Editing a minibinder against an SCP domain-containing protein

The target was an SCP domain-containing protein from Streptosporangiaceae.

Target sequence: MRRPLGLLAAAAALATITAPVGTAQAVTASPASGAGRSGSPGLSGPATTASVSGAGVGTARENMVVRLVNARRAKKGCRALKHHSQLHRAARGHSADMAKHDYLSNTSRDGRSFADRIKETGFTGGTHWAENIAKGQSTPAAVVKSWMGYSETRANIMNCTFTVIGVGAAKNSDGAIYWTQIFAAK

Starting binder sequence: QEDLWDYLDRRIEHMEDRFLTKKEQKFIDEMEKYIKKHGNPKDPKSLKKFKKYAKKMAKKYGVKLQ

Computed backbone of the complex, before any changes:
């Protein structure tokens, strides 16, 4: 029985496109001991966080990434991730910062980590987080395929312990799309 | 080779920078249901069937495909 070789052919950078392929940076961070403070009440949003099932949280582009991620996770038997409004805001803000200042890094231009960005939204109750970023893919299908092509970013997508996701996309002045996806276990 | 998600993504690209209407969300939900039911193959015959279904559902829900 011959293995399907379409994956290798699709992964072949023989697309010969010199456009920047997003550098997928798989960053896994556990909350620091105080990051998801156990005594912190859900200030304004615990019902909001739970009741936002993912429908309508982001733009169509951002929500399509969530659908495609969940299609991949289903093949492994992972639960579907819920698009979480606070994680979406963190992801969108970071994509916008990267697009505005033309950089690709999990660390913000002002030095904030992605955990710092998550905390600033008021997100609480997470036990660990991860972030994937990319630049240049023009569609949700393309960016998810790119992340699945790198072991670190694929591991974040396929980590069954995550329960929520936030996705943000932003275009720079040249029309290139910056993508951020943030995962959390709640 | 284009799979069914690739085709759908390109057909709705003009809608992707905004929130969808309820009709547009229903259209996307129908397309996802189709893919869950029939799989996501890359062969041309499966894609042709999907294209026909997508056009039918786009008309049903009043969605413009590009």
């Amino acid at each position: 029985m011959r293995r399907p070789l379409g994956l290798l052919a699709a992964a072949a950078a023989l697309a010969t496109i010199t456009a920047p392929v997003g550098t997928a940076q798989a960053v896994t961070a556990s909350p620091a001991s105080g990051a998801g403070r156990s005594g912190s009440p859900g200030l304004s949003g615990p019902a909001t966080t739970a009741s936002v099932s993912g429908a309508g949280v982001g733009t169509a582009r951002e929500n399509m990434v969530v659908r495609l991620v969940n299609a991949r996770r289903a093949k492994k038997g992972c639960r579907a991730l819920k698009h979480h409004s606070q994680l979406h805001r963190a992801a969108r803000g970071h994509s916008a910062d990267m697009a505005k200042h033309d950089y690709l890094s999990n660390t913000s231009r002002d030095g904030r980590s992605f955990a710092d960005r998550i905390k600033e939204t008021g997100f609480t109750g997470g036990t660990h987080w991860a972030e994937n970023i990319a630049k240049g893919q023009s569609t949700p299908a393309a960016v998810v395929k790119s992340w699945m092509g790198y072991s670190e970013t694929r591991a974040n997508i396929m980590n069954c312990t995550f329960t929520v996701i936030g996705v943000g996309a932003a275009k720079n002045s040249d029309g290139a799309i910056y993508w951020t996806q943030i995962f959390a276990a709640k | 080779q284009e799979d069914l998600w690739d085709y759908l993504d390109r057909r709705i690209e003009h809608m992707e920078d905004r929130f969808l209407t309820k009709k547009e969300q229903k259209f996307i939900d129908e397309m996802e249901k189709y893919i869950k039911k029939h799989g996501n193959p890359k062969d041309p015959k499966s894609l042709k069937k999907f294209k026909k279904y997508a056009k039918k559902m786009a008309k049903k829900y009043g969605v413009k495909l590009q």

All structures and binding effects described here were computed, and none was measured.

The first candidate made the edit L20Y in the starting binder, which served as the parent sequence. L20, in a binder loop, rested against target A60. The edit was predicted to make the binder hold the target far less well and was dropped. The model could not place this candidate reliably on the target. A tyrosine, with its rigid ring and polar tip, may have been too bulky for the spot that leucine occupied.

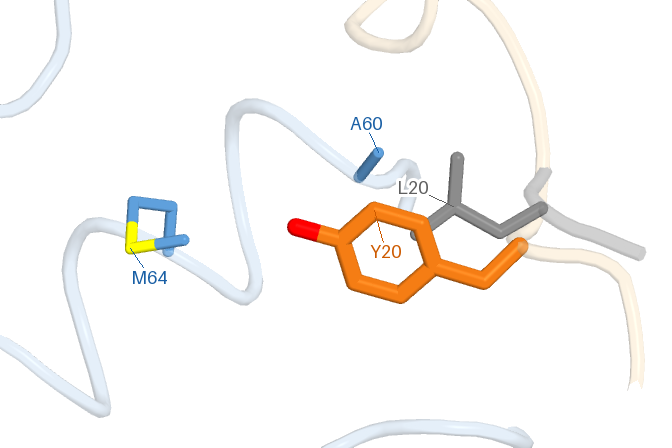
Binder edit L20Y near target A60 and M64, with the old side chain in gray, the new one in orange and target residues in blue. The close-ups each come from a single predicted structure, whose polar contacts are dashed; the text goes by what most predictions agree on, which may be fewer bonds.

R18L altered the same binder loop, where R18 formed a backbone-to-backbone hydrogen bond with target A60. There was reason to expect much weaker binding, and the parent sequence stayed. No dependable bound arrangement emerged. Leucine can make the same backbone bond, so that contact alone did not explain the loss.

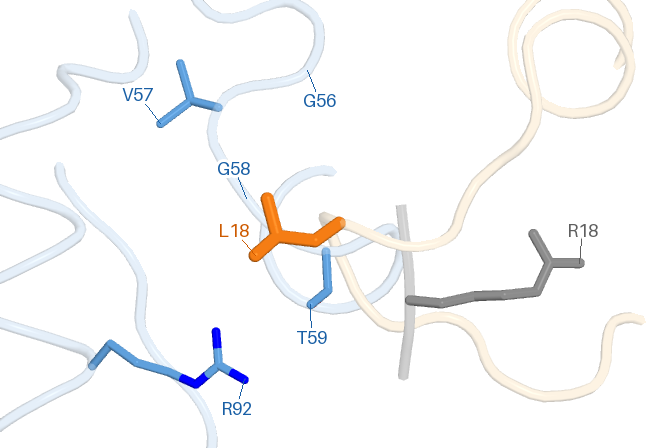
Binder edit R18L, overlaid on the parent sequence's pose, with target G56, V57, G58, T59 and R92.

D3V replaced a loop aspartate near the binder's N-terminus that only grazed target K145. The change hurt predicted binding and was not kept. V3 made no lasting contact, and the salt bridge from binder D6 to target K145 disappeared. Negative charge at position 3 may have helped hold this end of the binder near the lysine.

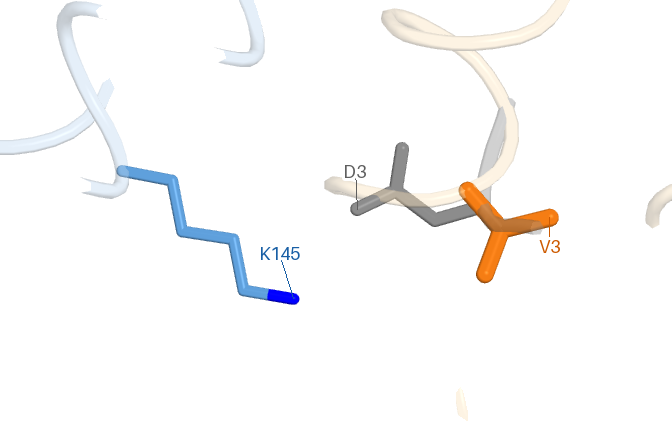
Binder edit D3V beside target K145.

D3E+F19L combined a longer acid at that position with an edit to binder F19, a loop residue that lay across target G56, G58 and T59. The pair weakened modelled affinity and was set aside, with its position on the target uncertain. Glycines leave backbone exposed, which a flat ring may cover better than a branched leucine, but neither edit was tested alone.

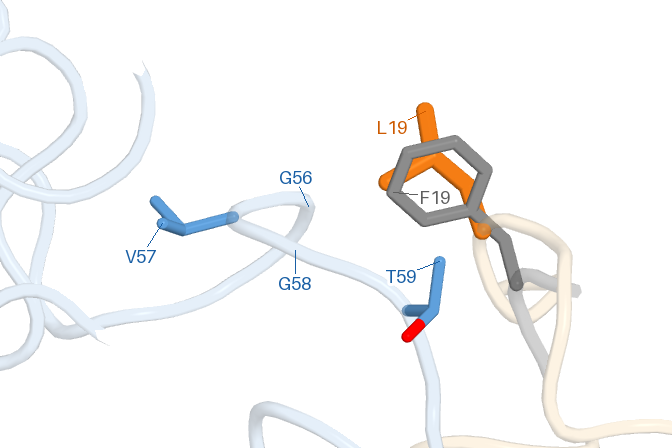
Binder edit F19L with target G56, V57, G58 and T59.

E13T changed a glutamate in the binder's first helix that brushed target S138 and T139. Its affinity was estimated to be lower than that of the parent sequence, which was retained. T13 had no persistent partner, and binder D6 again lost its salt bridge to target K145. Threonine branches close to the backbone and tends to sit poorly in helices, so it may have disturbed this one.

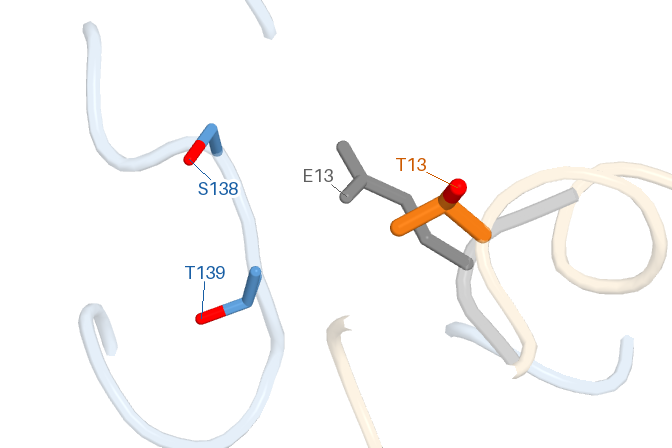
Binder edit E13T near target S138 and T139.

E16I came further along that helix. Binder E16 packed against target R61 and P140 and made backbone hydrogen bonds with T59 and R61. The prediction marked this candidate as probably a worse binder, and it was discarded. Its contacts could not be assigned with confidence, though isoleucine, branched like threonine, may have strained a stretch whose backbone bonded directly to the target.

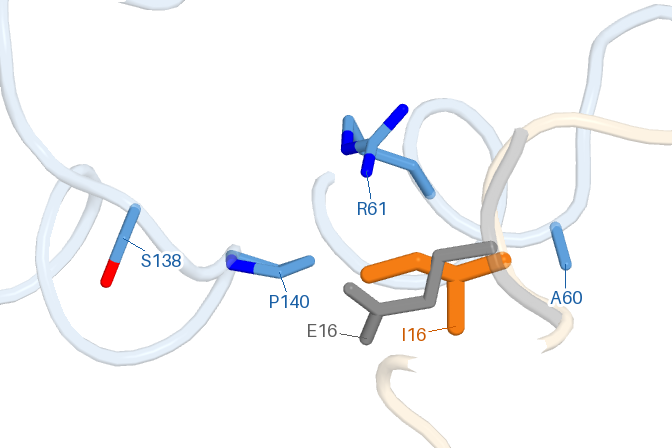
Binder edit E16I, overlaid on the parent sequence's pose, with target A60, R61, S138 and P140.

I12F+I28T edited two binder helices: I12 in the first made glancing contact with target M64, and I28 in the second leaned on target R67. Together the edits were predicted to make binding far worse, and neither was kept. The model settled on no clear complex. Added bulk at position 12 or lost nonpolar surface at position 28 could have been responsible.

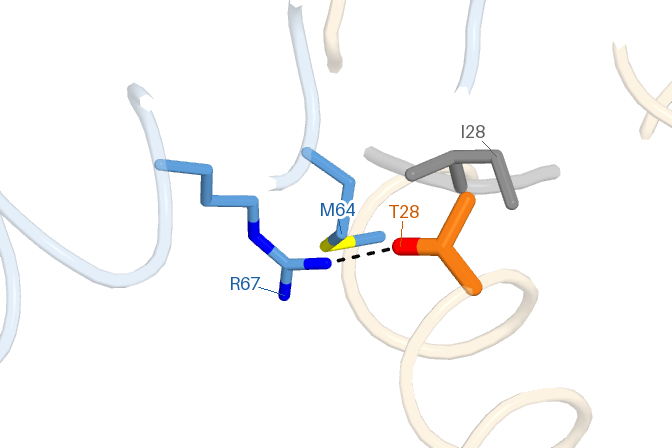
Binder edit I28T with target M64 and R67.

E13S returned to the binder glutamate that skimmed target S138 and T139. There was reason to expect stronger binding, and this candidate became the parent sequence. S13 formed no stable contact with the target, so the contacts did not explain the gain. Since threonine had also removed the charge and fared worse, serine's small, unbranched shape may have been what mattered.

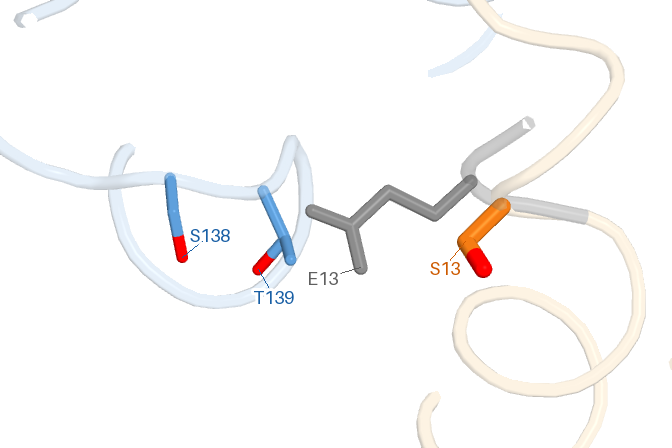
Binder edit E13S near target S138 and T139.

N40E+K48E put acids into a binder loop and the third helix, respectively, where neither original residue touched the target consistently. The change badly hurt computed binding and was rejected. No trustworthy placement was found. The pair made the binder considerably more negative, which might have upset its internal charge interactions, but the contacts offered no explanation.

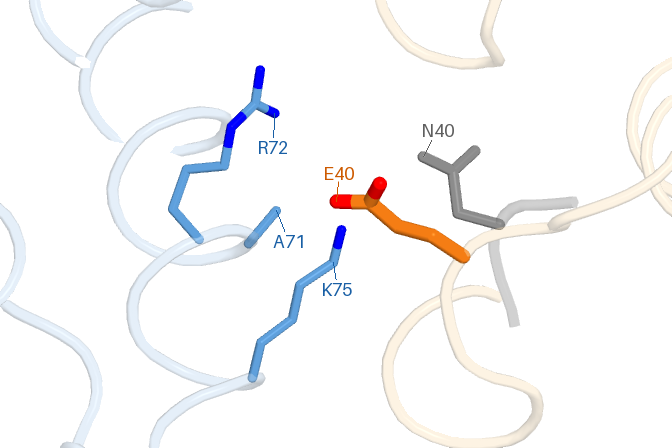
Binder edit N40E with target A71, R72 and K75.

W5E exchanged a tryptophan in the binder's first helix, packed against target M64 and L68, for an acid. It greatly weakened predicted affinity, so W5 stayed in the parent sequence. The bound geometry became uncertain. In this sequence, removing the large ring probably left a hydrophobic patch on the target uncovered without adequate compensation.

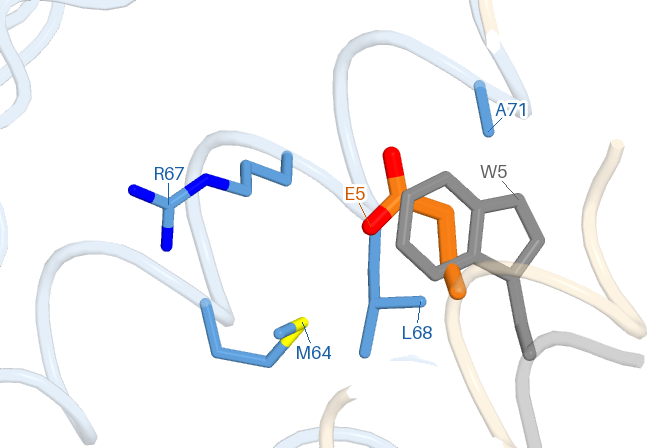
Binder edit W5E with target M64, R67, L68 and A71.

E32F replaced a glutamate in the binder's second helix that both packed against target R67 and formed a salt bridge with it. Affinity was estimated to be far below that of the parent sequence, which stood unchanged. The model gave no reliable complex. Presumably the ring could not make up for the lost charge pair in this setting.

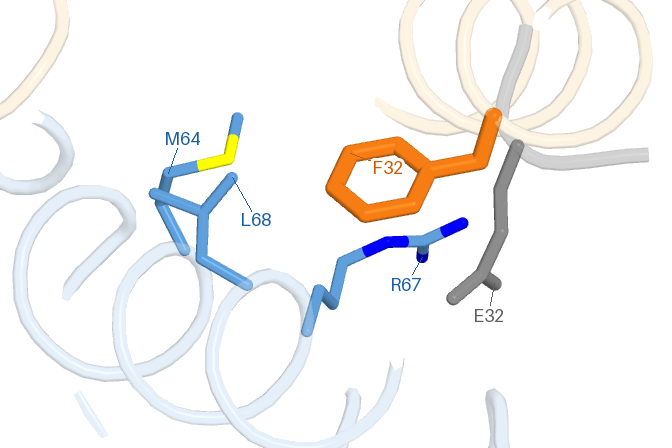
Binder edit E32F with target M64, R67 and L68.

N40E was then tried alone, at the binder loop position that had no regular target partner. It was predicted to give a much worse binder and was dropped, again without a well-defined placement. K48E was therefore not needed for a large loss. Asparagine can adopt backbone angles that most residues avoid, so N40 may have supported a turn in the binder's own fold.

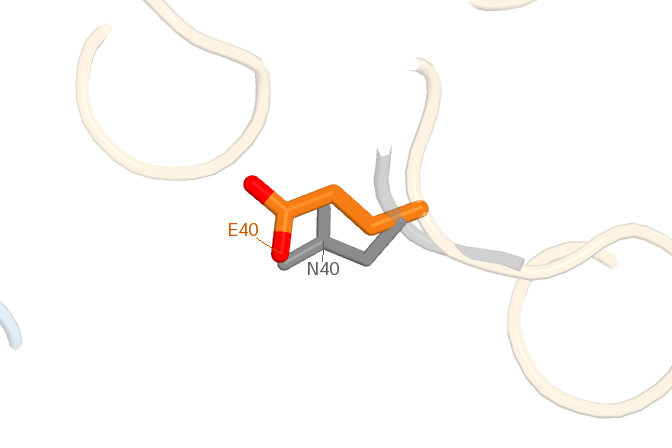
Binder edit N40E, overlaid on the parent sequence's pose, with no target residue near enough to be drawn.

I28A shortened the second-helix binder residue that rested on target R67. The edit was computed to make binding far worse, and isoleucine was retained. Where this candidate would sit remained unclear. Alanine probably offered too little nonpolar surface to meet the hydrocarbon stretch of the arginine, a reminder that charged side chains can also be packing partners.

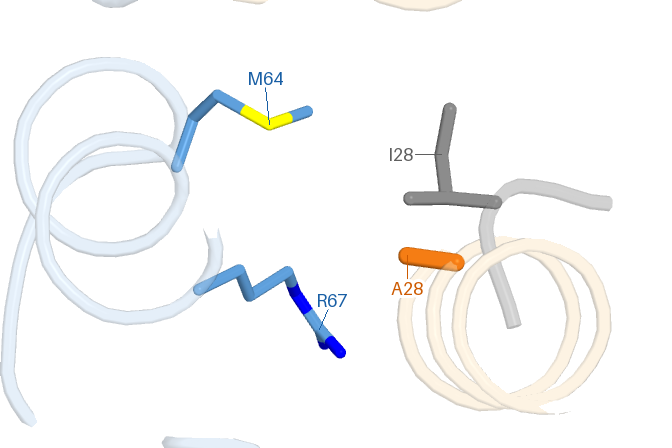
Binder edit I28A with target M64 and R67.

W5E+E16L edited both ends of the binder's first helix. W5 covered target M64 and L68, while E16 packed against target R61 and P140 and shared a backbone hydrogen bond with R61. There was reason to expect far stronger binding, and both edits joined E13S in the parent sequence.

Binder E5 packed against target L68 and formed a salt bridge with R72. Binder L16 lay against target A60 and R61 and kept the backbone bond. Elsewhere, binder D9 gained contact with target T139, and binder I28 with target M64. Because W5E alone had fared so poorly, its effect evidently depended on position 16. Leucine, which suits helices better than isoleucine, may have seated the binder so that E5 could reach target R72. E16L was never tried alone, so the gain could be credited only to the pair.

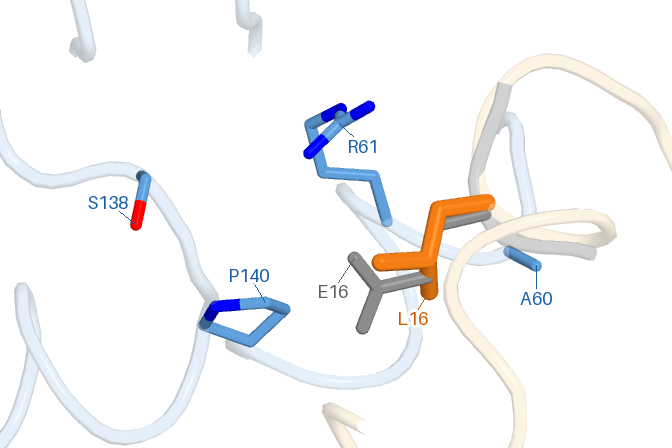
Binder edit E16L with target A60, R61, S138 and P140.

I28E placed an acid where the binder's isoleucine now touched both target M64 and R67. The change severely hurt predicted binding and was not carried forward. No convincing bound structure resulted. Although glutamate might seem a natural partner for arginine, this result, alongside those with alanine and threonine, suggested that position 28 needed hydrophobic bulk.

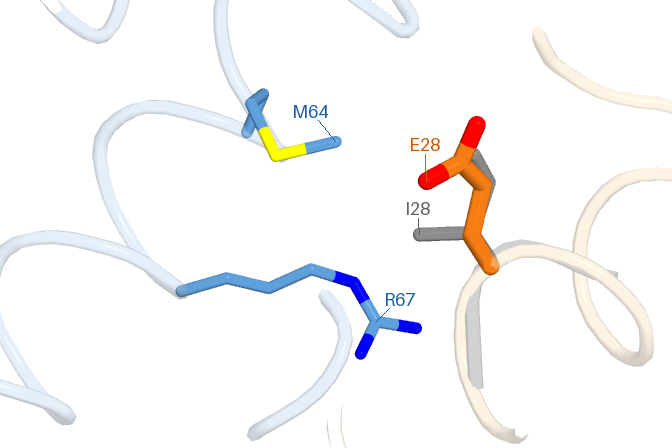
Binder edit I28E, overlaid on the parent sequence's pose, with target M64 and R67.

E32F was tried on the updated parent sequence, in which binder E32 still had its packing contact and salt bridge with target R67. It improved modelled affinity and entered the parent sequence. F32 packed against target M64, R67 and L68, and binder L8 and I12 both gained contact with M64. The same edit had been strongly disfavored while binder W5 covered target M64 and L68. A plausible reading was that removing the tryptophan had freed this patch for a ring arriving from the second helix, although position 16 had changed too.

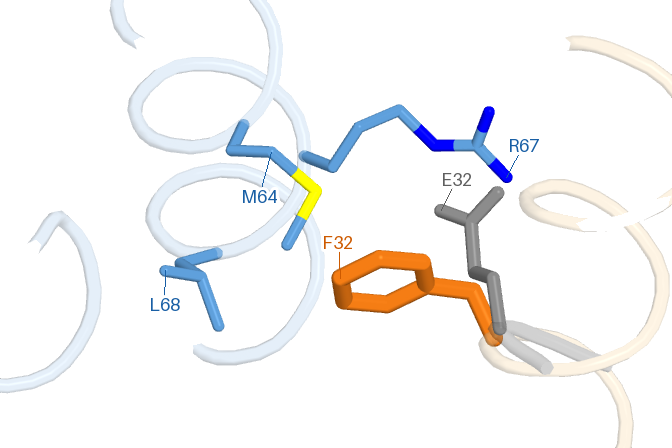
Binder edit E32F beside target M64, R67 and L68.

F32L swapped that binder ring, which spanned target M64, R67 and L68, for a smaller hydrophobic side chain. Affinity was estimated to be far lower than that of the parent sequence, so F32 stayed. L32 still touched target M64 and R67 but no longer reached L68, and binder L8 and I12 lost their contacts with M64. The ring's reach and shape therefore seemed to hold the surrounding cluster together.

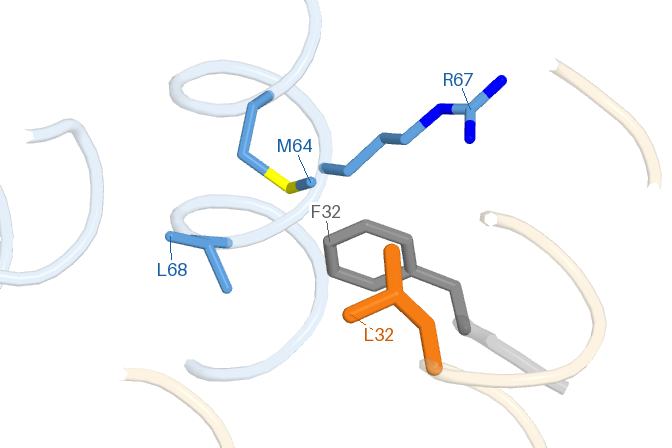
Binder edit F32L with target M64, R67 and L68.

The best design carried W5E+E13S+E16L+E32F. It was predicted to bind far better than the starting binder, and its interface was modelled with confidence.

Final binder sequence: QEDLEDYLDRRISHMLDRFLTKKEQKFIDEMFKYIKKHGNPKDPKSLKKFKKYAKKMAKKYGVKLQ

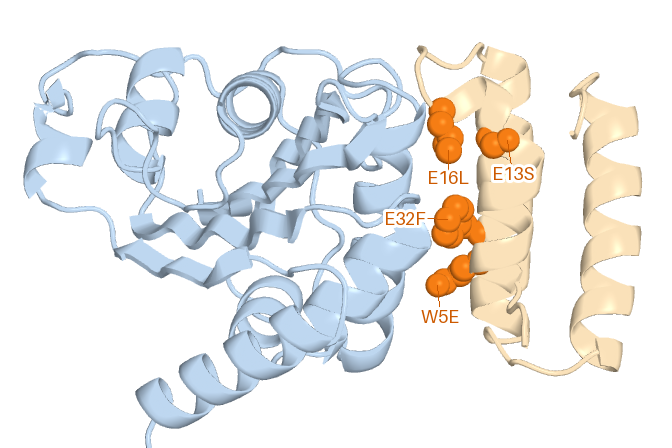
The whole final complex, with the target in pale blue, the binder in pale orange and the side chains that differ from the start as orange spheres.

Overall, the predictions favored a binder that covered target M64, L68 and the stem of R67 with hydrophobic side chains: an aromatic F32, supported by L8, I12 and I28. Around that cluster, binder acids met the target's basic residues, with D3 and D6 pairing with K145, E5 with R72, D17 with R61 and K171, and D29 with R67. Binder D9 lay against target T139, P140 and A141 and hydrogen-bonded to the backbone of A141. Binder L16 and R18 bonded backbone to backbone with target R61 and A60, respectively, while binder F19 covered target G56 and G58 and binder L20 rested on target A60.

The predictions also favored a small serine at binder position 13 and keeping R18 and N40, for reasons the contacts did not reveal. They argued against valine at position 3, threonine at 13, isoleucine at 16, tyrosine at 20, small or polar residues at 28 and leucine at 32. Some preferences held only in combination: E5 was favored alongside L16, and F32 only once both were in place.